Editing a minibinder against RNA 2',3'-cyclic phosphodiesterase

The target is RNA 2',3'-cyclic phosphodiesterase from Alphaproteobacteria.

Target sequence: MYRLFAALPVPPEISAPLRKLQKDLPGASWRPEENFHVTLCFYGELSDTQARDLDELLGEIEADAFDLRVEGMGWFGRREPSAVWARIGESDELRALASQCERAARRLGIPLEKHPFTPHITLAYLHGTPLDTVRDWTEAHQAHRSAPFRASLFHLYASIPRRSGGPSRYDPMADYPLRDLRAGFD

Starting minibinder: MRIGYIGILPTHIVVEFEARVDGRLVRFRIRMRRVGERDGVDEWRAVYRAGDYRDVRRVRISAEASEEEIRRILEEIAEELVEAYREAVR

Backbone model:
Amino acid sequence: MYRLFAALPVPPEISAPLRKLQKDLPGASWRPEENFHVTLCFYGELSDTQARDLDELLGEIEADAFDLRVEGMGWFGRREPSAVWARIGESDELRALASQCERAARRLGIPLEKHPFTPHITLAYLHGTPLDTVRDWTEAHQAHRSAPFRASLFHLYASIPRRSGGPSRYDPMADYPLRDLRAGFD
Amino acid sequence: MRIGYIGILPTHIVVEFEARVDGRLVRFRIRMRRVGERDGVDEWRAVYRAGDYRDVRRVRISAEASEEEIRRILEEIAEELVEAYREAVR
């Protein structure tokens, strides 16, 4: 059984500035920079057969490459903050790709949690962090913006728990290209 | 034959191209998924598509092949696909 998710990788020119912000927040379990990603769809624990069928359907996605950027900060857990994250700016292309990844799950009968589409890069999980503290941290960093970065592929990751505890390792099980927009066929 | 897109990644390769067949411009797609590795050779399951035409083949490529060598192999496969399509629609 594998715990799988589809996601876009975050390039170093985007992730390194974000890593520098990972401080001064009590109760934060900061995510390692190599784990930064923009989740498209979380599939949960899947059998080997389900994983293979999912890989087939994800490989059939025909989507063009597009640009994204980081635009500010947010958090989840209004009363009991659970995570703090960097916000990904509005993108119809990202929404469409995430929807196609979700459609693959529905075609296989994999149940998905319903939630508002809130694309982000998780910076920390929070344990016992007061709401006022999270709000102050996010406000202090709300002006953070990145240059645009290119989504040119996405991965199907397996989340592998570490024996020592601590953050899981994400192994790319498969990769899927997004098309460059070319001026027609010659 | 004109290549419109080639994406080469560790587990997936996609080629999209056009060719004229009997005066018609036809769009072709090859999607290859890596299904095995043995003795320094990667095995790929290739799905070929053009309109209603569809075929599935196994393709073997050296695990040490450069991107340039892979591109050359893909162009040869694309040419073979065009000829197979031409025969299928005759």

All structures and binding effects described here are computed, and none is measured.

The first round changes the binder's R to F at position 2, Y to L at 5 and P to E at 10. R2 grazes target D186, Y5 lies against target R179 and hydrogen-bonds to the L178 backbone, and P10 rests on target D175. Predicted binding is much weaker, with no reliable pose, so the start remains the working design. Leucine cannot make a side-chain hydrogen bond, and glutamate may repel D175.

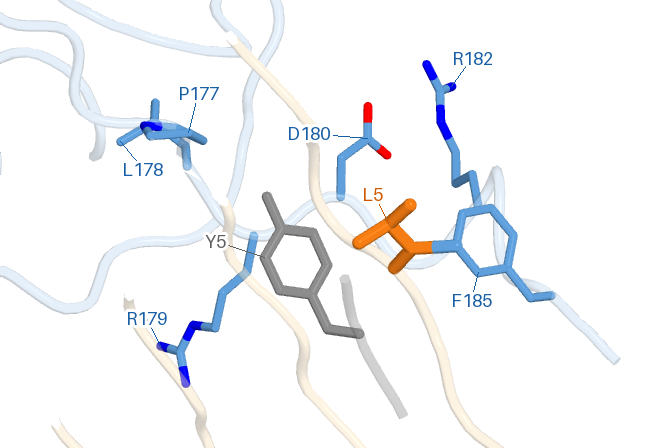
Y to L at position 5 near target L178 and R179, with the old side chain gray, the new one orange and target residues blue. These views use one predicted model apiece and draw its polar contacts as dashes; only those that persist from model to model count as bonds in the text.

Round two makes E to M at position 18 and R to Q at 31. E18 has no regular partner, while R31 forms a salt bridge with target E56 and touches G59 and E60. The pair is predicted to be very harmful, leaving the binder's placement uncertain. Removing a positive charge from beside this acidic helix is a plausible cause.

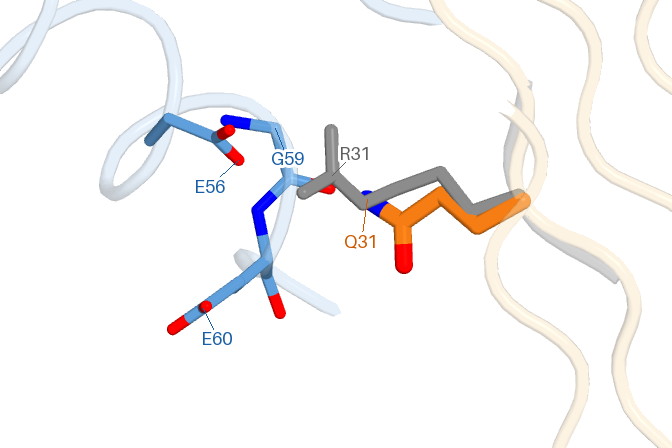
R to Q at position 31, overlaid on the working design's pose, with target E56, G59 and E60.

Next come Y to F at position 5 and L to E at 9. Y5 bonds to the target's L178 backbone, and L9 sits against target L153, D175, Y176 and P177. Predicted binding is far weaker, and no convincing complex forms. Phenylalanine lacks the hydroxyl, and glutamate probably suits a largely nonpolar patch with an aspartate at its edge poorly.

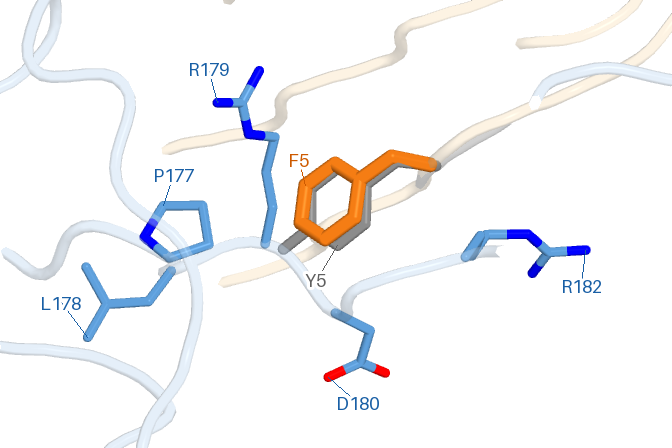
Y to F at position 5, overlaid on the working design's pose, with target L178 and R179.

Round four combines G to E at position 4, Y to R at 5 and H to R at 12. G4 brushes target F185, Y5 contacts target L178 and R179, and H12 touches target Y176 and hydrogen-bonds to the D175 backbone. The set is predicted to be strongly harmful. Without a dependable pose, the three effects cannot be separated.

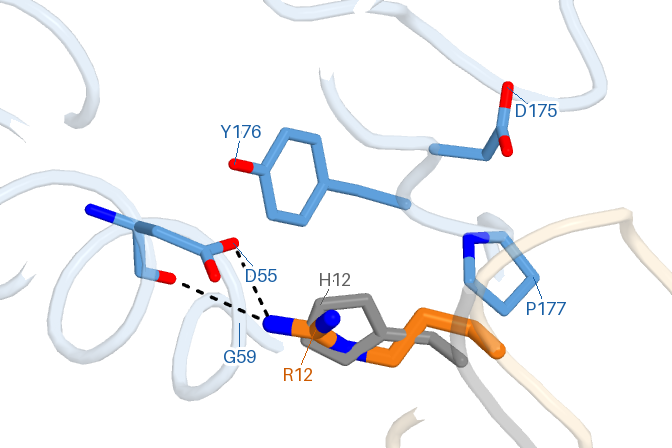
H to R at position 12, with target D55, D175 and Y176.

Round five makes L to A at position 9, E to P at 16 and R to K at 49. L9 covers the target patch around P177, E16 pairs with target R179 but lies near E62, and R49 has no lasting contact. Predicted binding is much weaker, and the pose is unresolved. Proline lacks a backbone NH and may disrupt the binder's second strand.

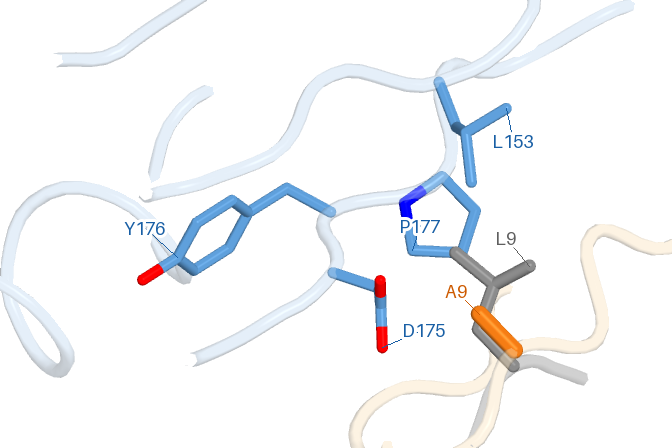
L to A at position 9, with target L153, D175, Y176 and P177.

In round six the edits are E to M at position 18 and R to I at 27, where neither original residue consistently touches the target. They are predicted to be very harmful, and no trustworthy pose emerges. The contacts do not explain this, though methionine 18 also featured in round two.

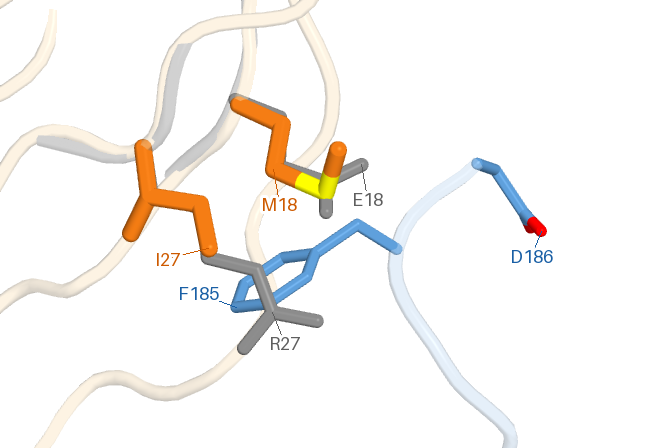
E to M at position 18 and R to I at 27, overlaid on the working design's pose, with target F185 and D186.

Round seven brings L to A at position 9, H to R at 12 and R to Y at 71. L9 and H12 both contact the target's D175 and Y176, while R71, on the binder's helix, has no steady partner. Predicted binding is stronger, and this becomes the working design.

The pose shifts. R12 keeps the bond to the D175 backbone, adds a salt bridge to target D55 and reaches P177. A9 still touches target L153, D175 and P177, and Y71 leans on target R182. Binder G4 gains a backbone hydrogen bond with R182, and binder I3 and Y5 meet L181, although Y5 loses its L178 bond and binder T11 loses some contacts. The new charge pair and strand pairing probably help, but no single edit can be credited. A9 and R12 each appeared in an earlier losing set, so context matters.

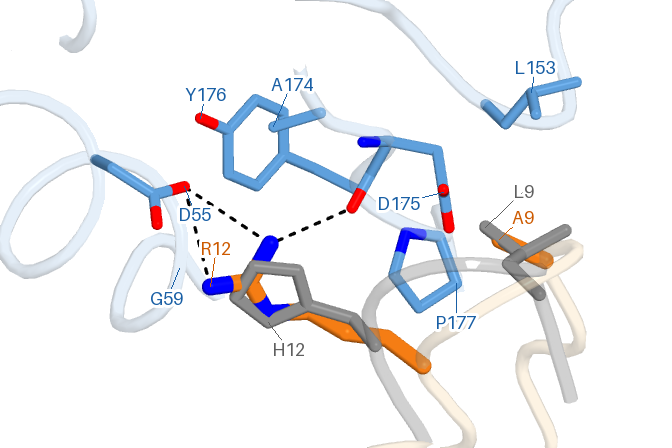
H to R at position 12 and L to A at 9, with target D55, L153, D175 and P177.

Round eight makes T to R at position 11 and V to D at 14. T11 hydrogen-bonds to target D175, and V14 rests on target P177 and R179. The pair is predicted to be harmful. R11 gains a salt bridge to D175, but D14 hardly reaches P177, and binder I3 and R33 lose target L181 and D55 respectively. Lost nonpolar packing may outweigh the added charge pair.

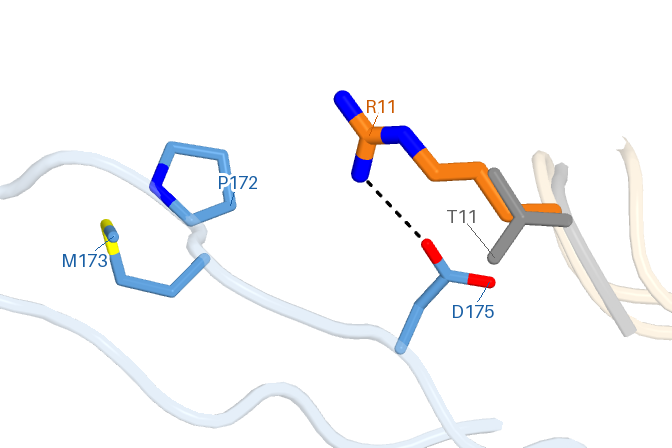
T to R at position 11, with target P172, M173 and D175.

Round nine makes Y to R at position 5, P to E at 10 and R to H at 12. Y5 now lies against target R179 and L181, P10 touches D175, and R12 bridges to D55. Predicted binding is far weaker, with no settled pose. Histidine likely gives up that bridge, and glutamate again lands near D175.

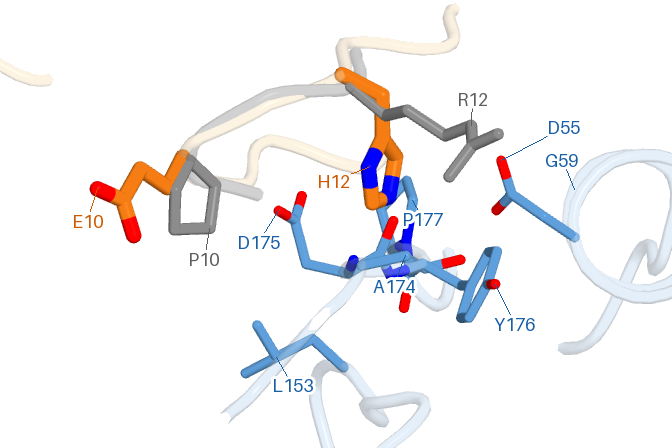
R to H at position 12 and P to E at 10, overlaid on the working design's pose, with target D55 and D175.

Round ten makes Y to R at position 5, R to H at 12 and Y to R at 71, replacing residues that contact target R179 and L181, D55, and R182 respectively. This is predicted to be very harmful, and the binder cannot be placed reliably. Two edits from round seven are undone, suggesting that alanine 9 alone may not sustain that gain.

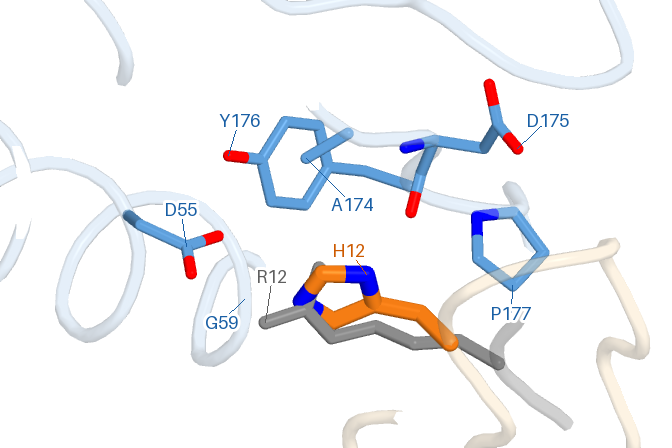
R to H at position 12, with target D55, D175 and Y176.

Round eleven pairs G to A at position 4 with Y to R at 5. G4 bonds to the backbone of target R182, and Y5 lies along target R179 and L181. The pair is predicted to be helpful, and both edits enter the working design. A4 keeps the backbone bond and adds contact with target F185. R5 retains tyrosine's packing and forms a salt bridge with target D64, despite the nearby positive R179, while binder M1 reaches G184. Alanine also suits a strand better than glycine does. Arginine 5 appeared in three losing sets, so any benefit probably depends on its companions, such as A4 and R12.

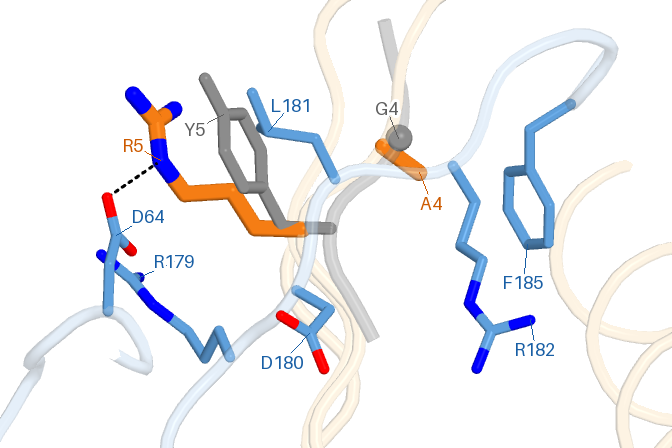
Y to R at position 5 and G to A at 4, with target D64, R179, L181, R182 and F185.

Round twelve makes I to F at position 6 and R to K at 12. I6 bonds to the backbone of target D180 and touches R182 and F185, while R12 pairs with target D55. Predicted binding is weaker. Both replacements preserve these interactions, and binder M1 moves from target G184 to F185, so the contacts offer no clear explanation.

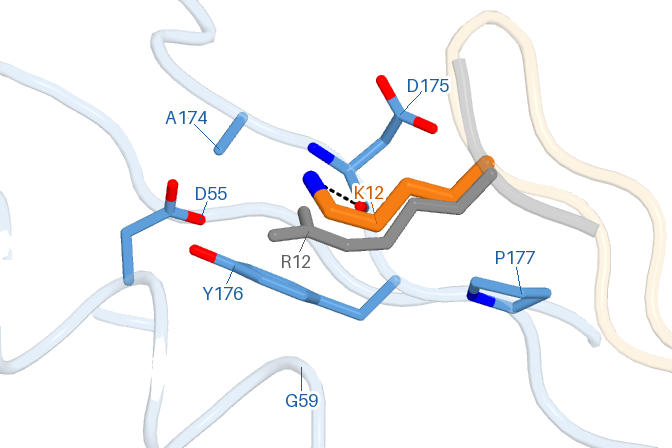
R to K at position 12, with target D55, D175, Y176 and P177.

Round thirteen makes R to S at position 2 and R to V at 5. R2 now hydrogen-bonds along the target backbone from G184 to D186, and R5 bridges to D64. The edits are predicted to be highly harmful, leaving no credible pose. Short, uncharged side chains presumably cannot replace these long polar reaches.

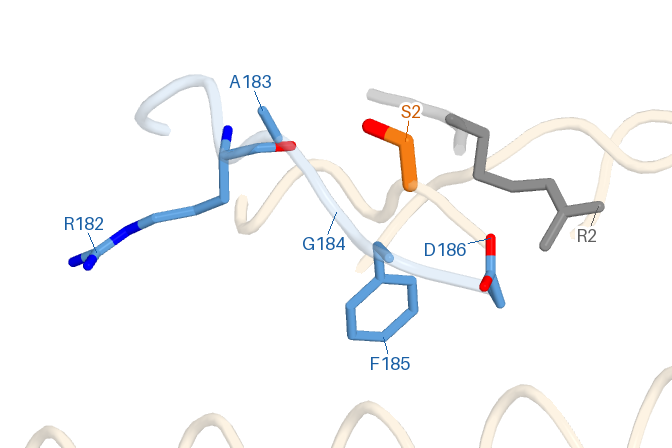
R to S at position 2, overlaid on the working design's pose, with target G184, F185 and D186.

Round fourteen makes R to L at position 12, R to F at 31 and E to P at 79. R12 pairs with target D55, R31 with target E62 and the G59 and E60 backbone, and E79 skims D186. Predicted binding is much weaker, and the pose is undetermined. Nonpolar residues cannot make those salt bridges, and proline may distort the binder's helix.

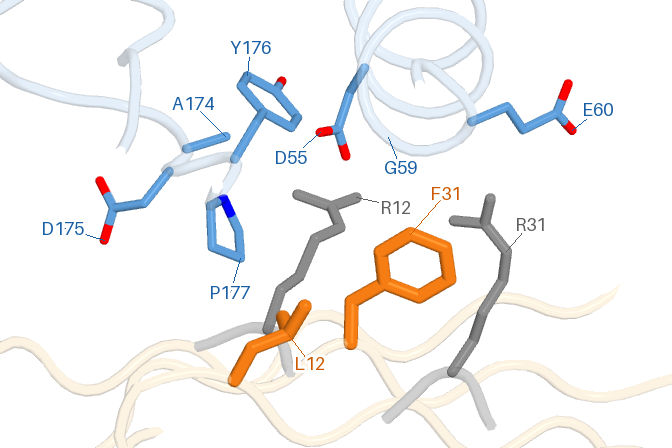
R to L at position 12 and R to F at 31, with target D55, G59 and E60.

Round fifteen makes R to K at position 2, I to R at 3 and E to H at 16. R2 holds the target's tail, I3 touches target L181, and E16 pairs with R179. The set is predicted to be severely harmful, with no dependable complex. Putting a charge against leucine and weakening the R179 pairing could both contribute.

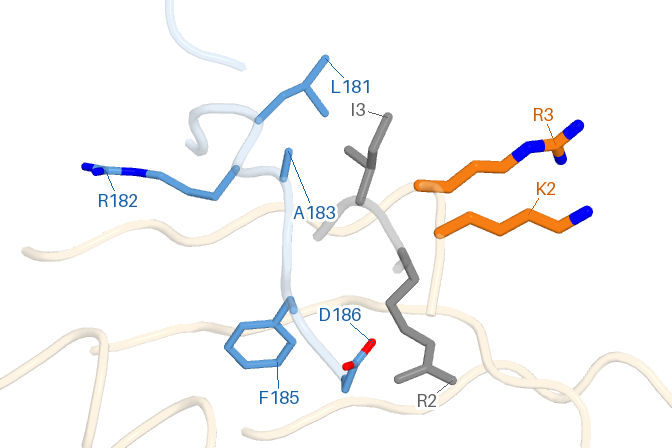
R to K at position 2 and I to R at 3, overlaid on the working design's pose, with target L181, F185 and D186.

Round sixteen makes R to L at position 2 and A to E at 4. R2 bonds to target G184 through D186, while A4 bonds to target R182 and touches F185. Predicted binding is weaker. L2 has no steady contact, E4 keeps the backbone bond but loses F185, and binder M1 leaves G184. The grip on the target's tail appears to loosen.

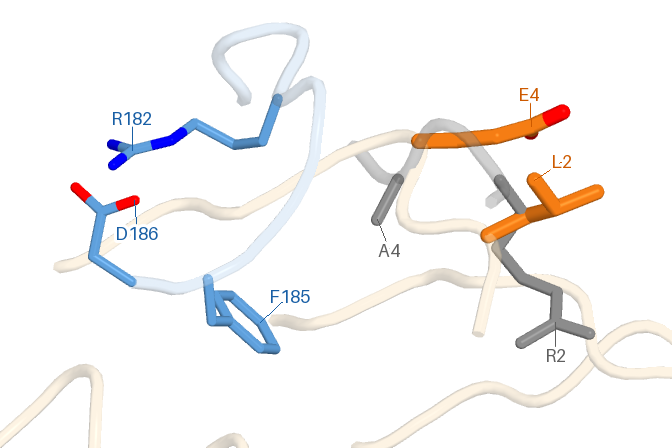
A to E at position 4 and R to L at 2, with target R182, F185 and D186.

The best design is the one from round eleven, carrying A4, R5, A9, R12 and Y71. Its modelled interface is confident, and its predicted binding is much stronger than the start's.

Final sequence: MRIARIGIAPTRIVVEFEARVDGRLVRFRIRMRRVGERDGVDEWRAVYRAGDYRDVRRVRISAEASEEEIYRILEEIAEELVEAYREAVR

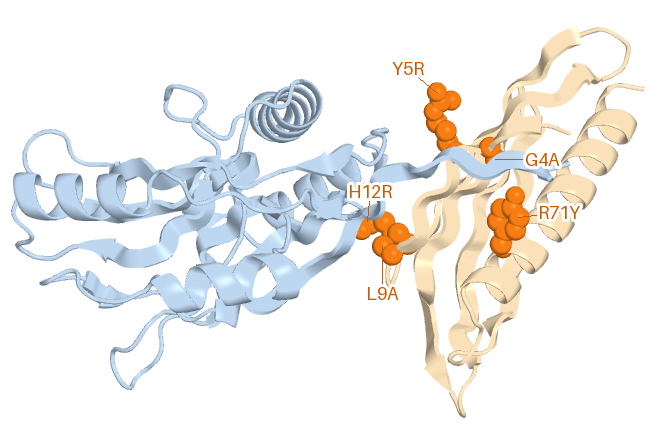
The final complex, with the target pale blue, the binder pale orange and side chains changed from the start as orange spheres.

The predictions favor a binder that pairs with the target's C-terminal strand, using the backbone of binder positions 2, 4 and 6. Target F185 is gathered in by binder A4, I6, V15, F17, L74, E75 and A78. Compact nonpolar side chains suit binder positions 3, 9 and 14, against target L181 and P177, with tyrosine at 71 against R182 and P10 and T11 beside D175. The favored charges are arginines at binder position 2 for the target's tail, 5 for D64, 12 for D55, and 29 and 31 for E62, plus glutamate at 16 for R179.

Although the edits were never tested singly, the predictions argue against acidic residues at binder positions 4, 9, 10 and 14, against replacing the arginines at 2, 5, 12 and 31, and against proline within the binder's strands or helix.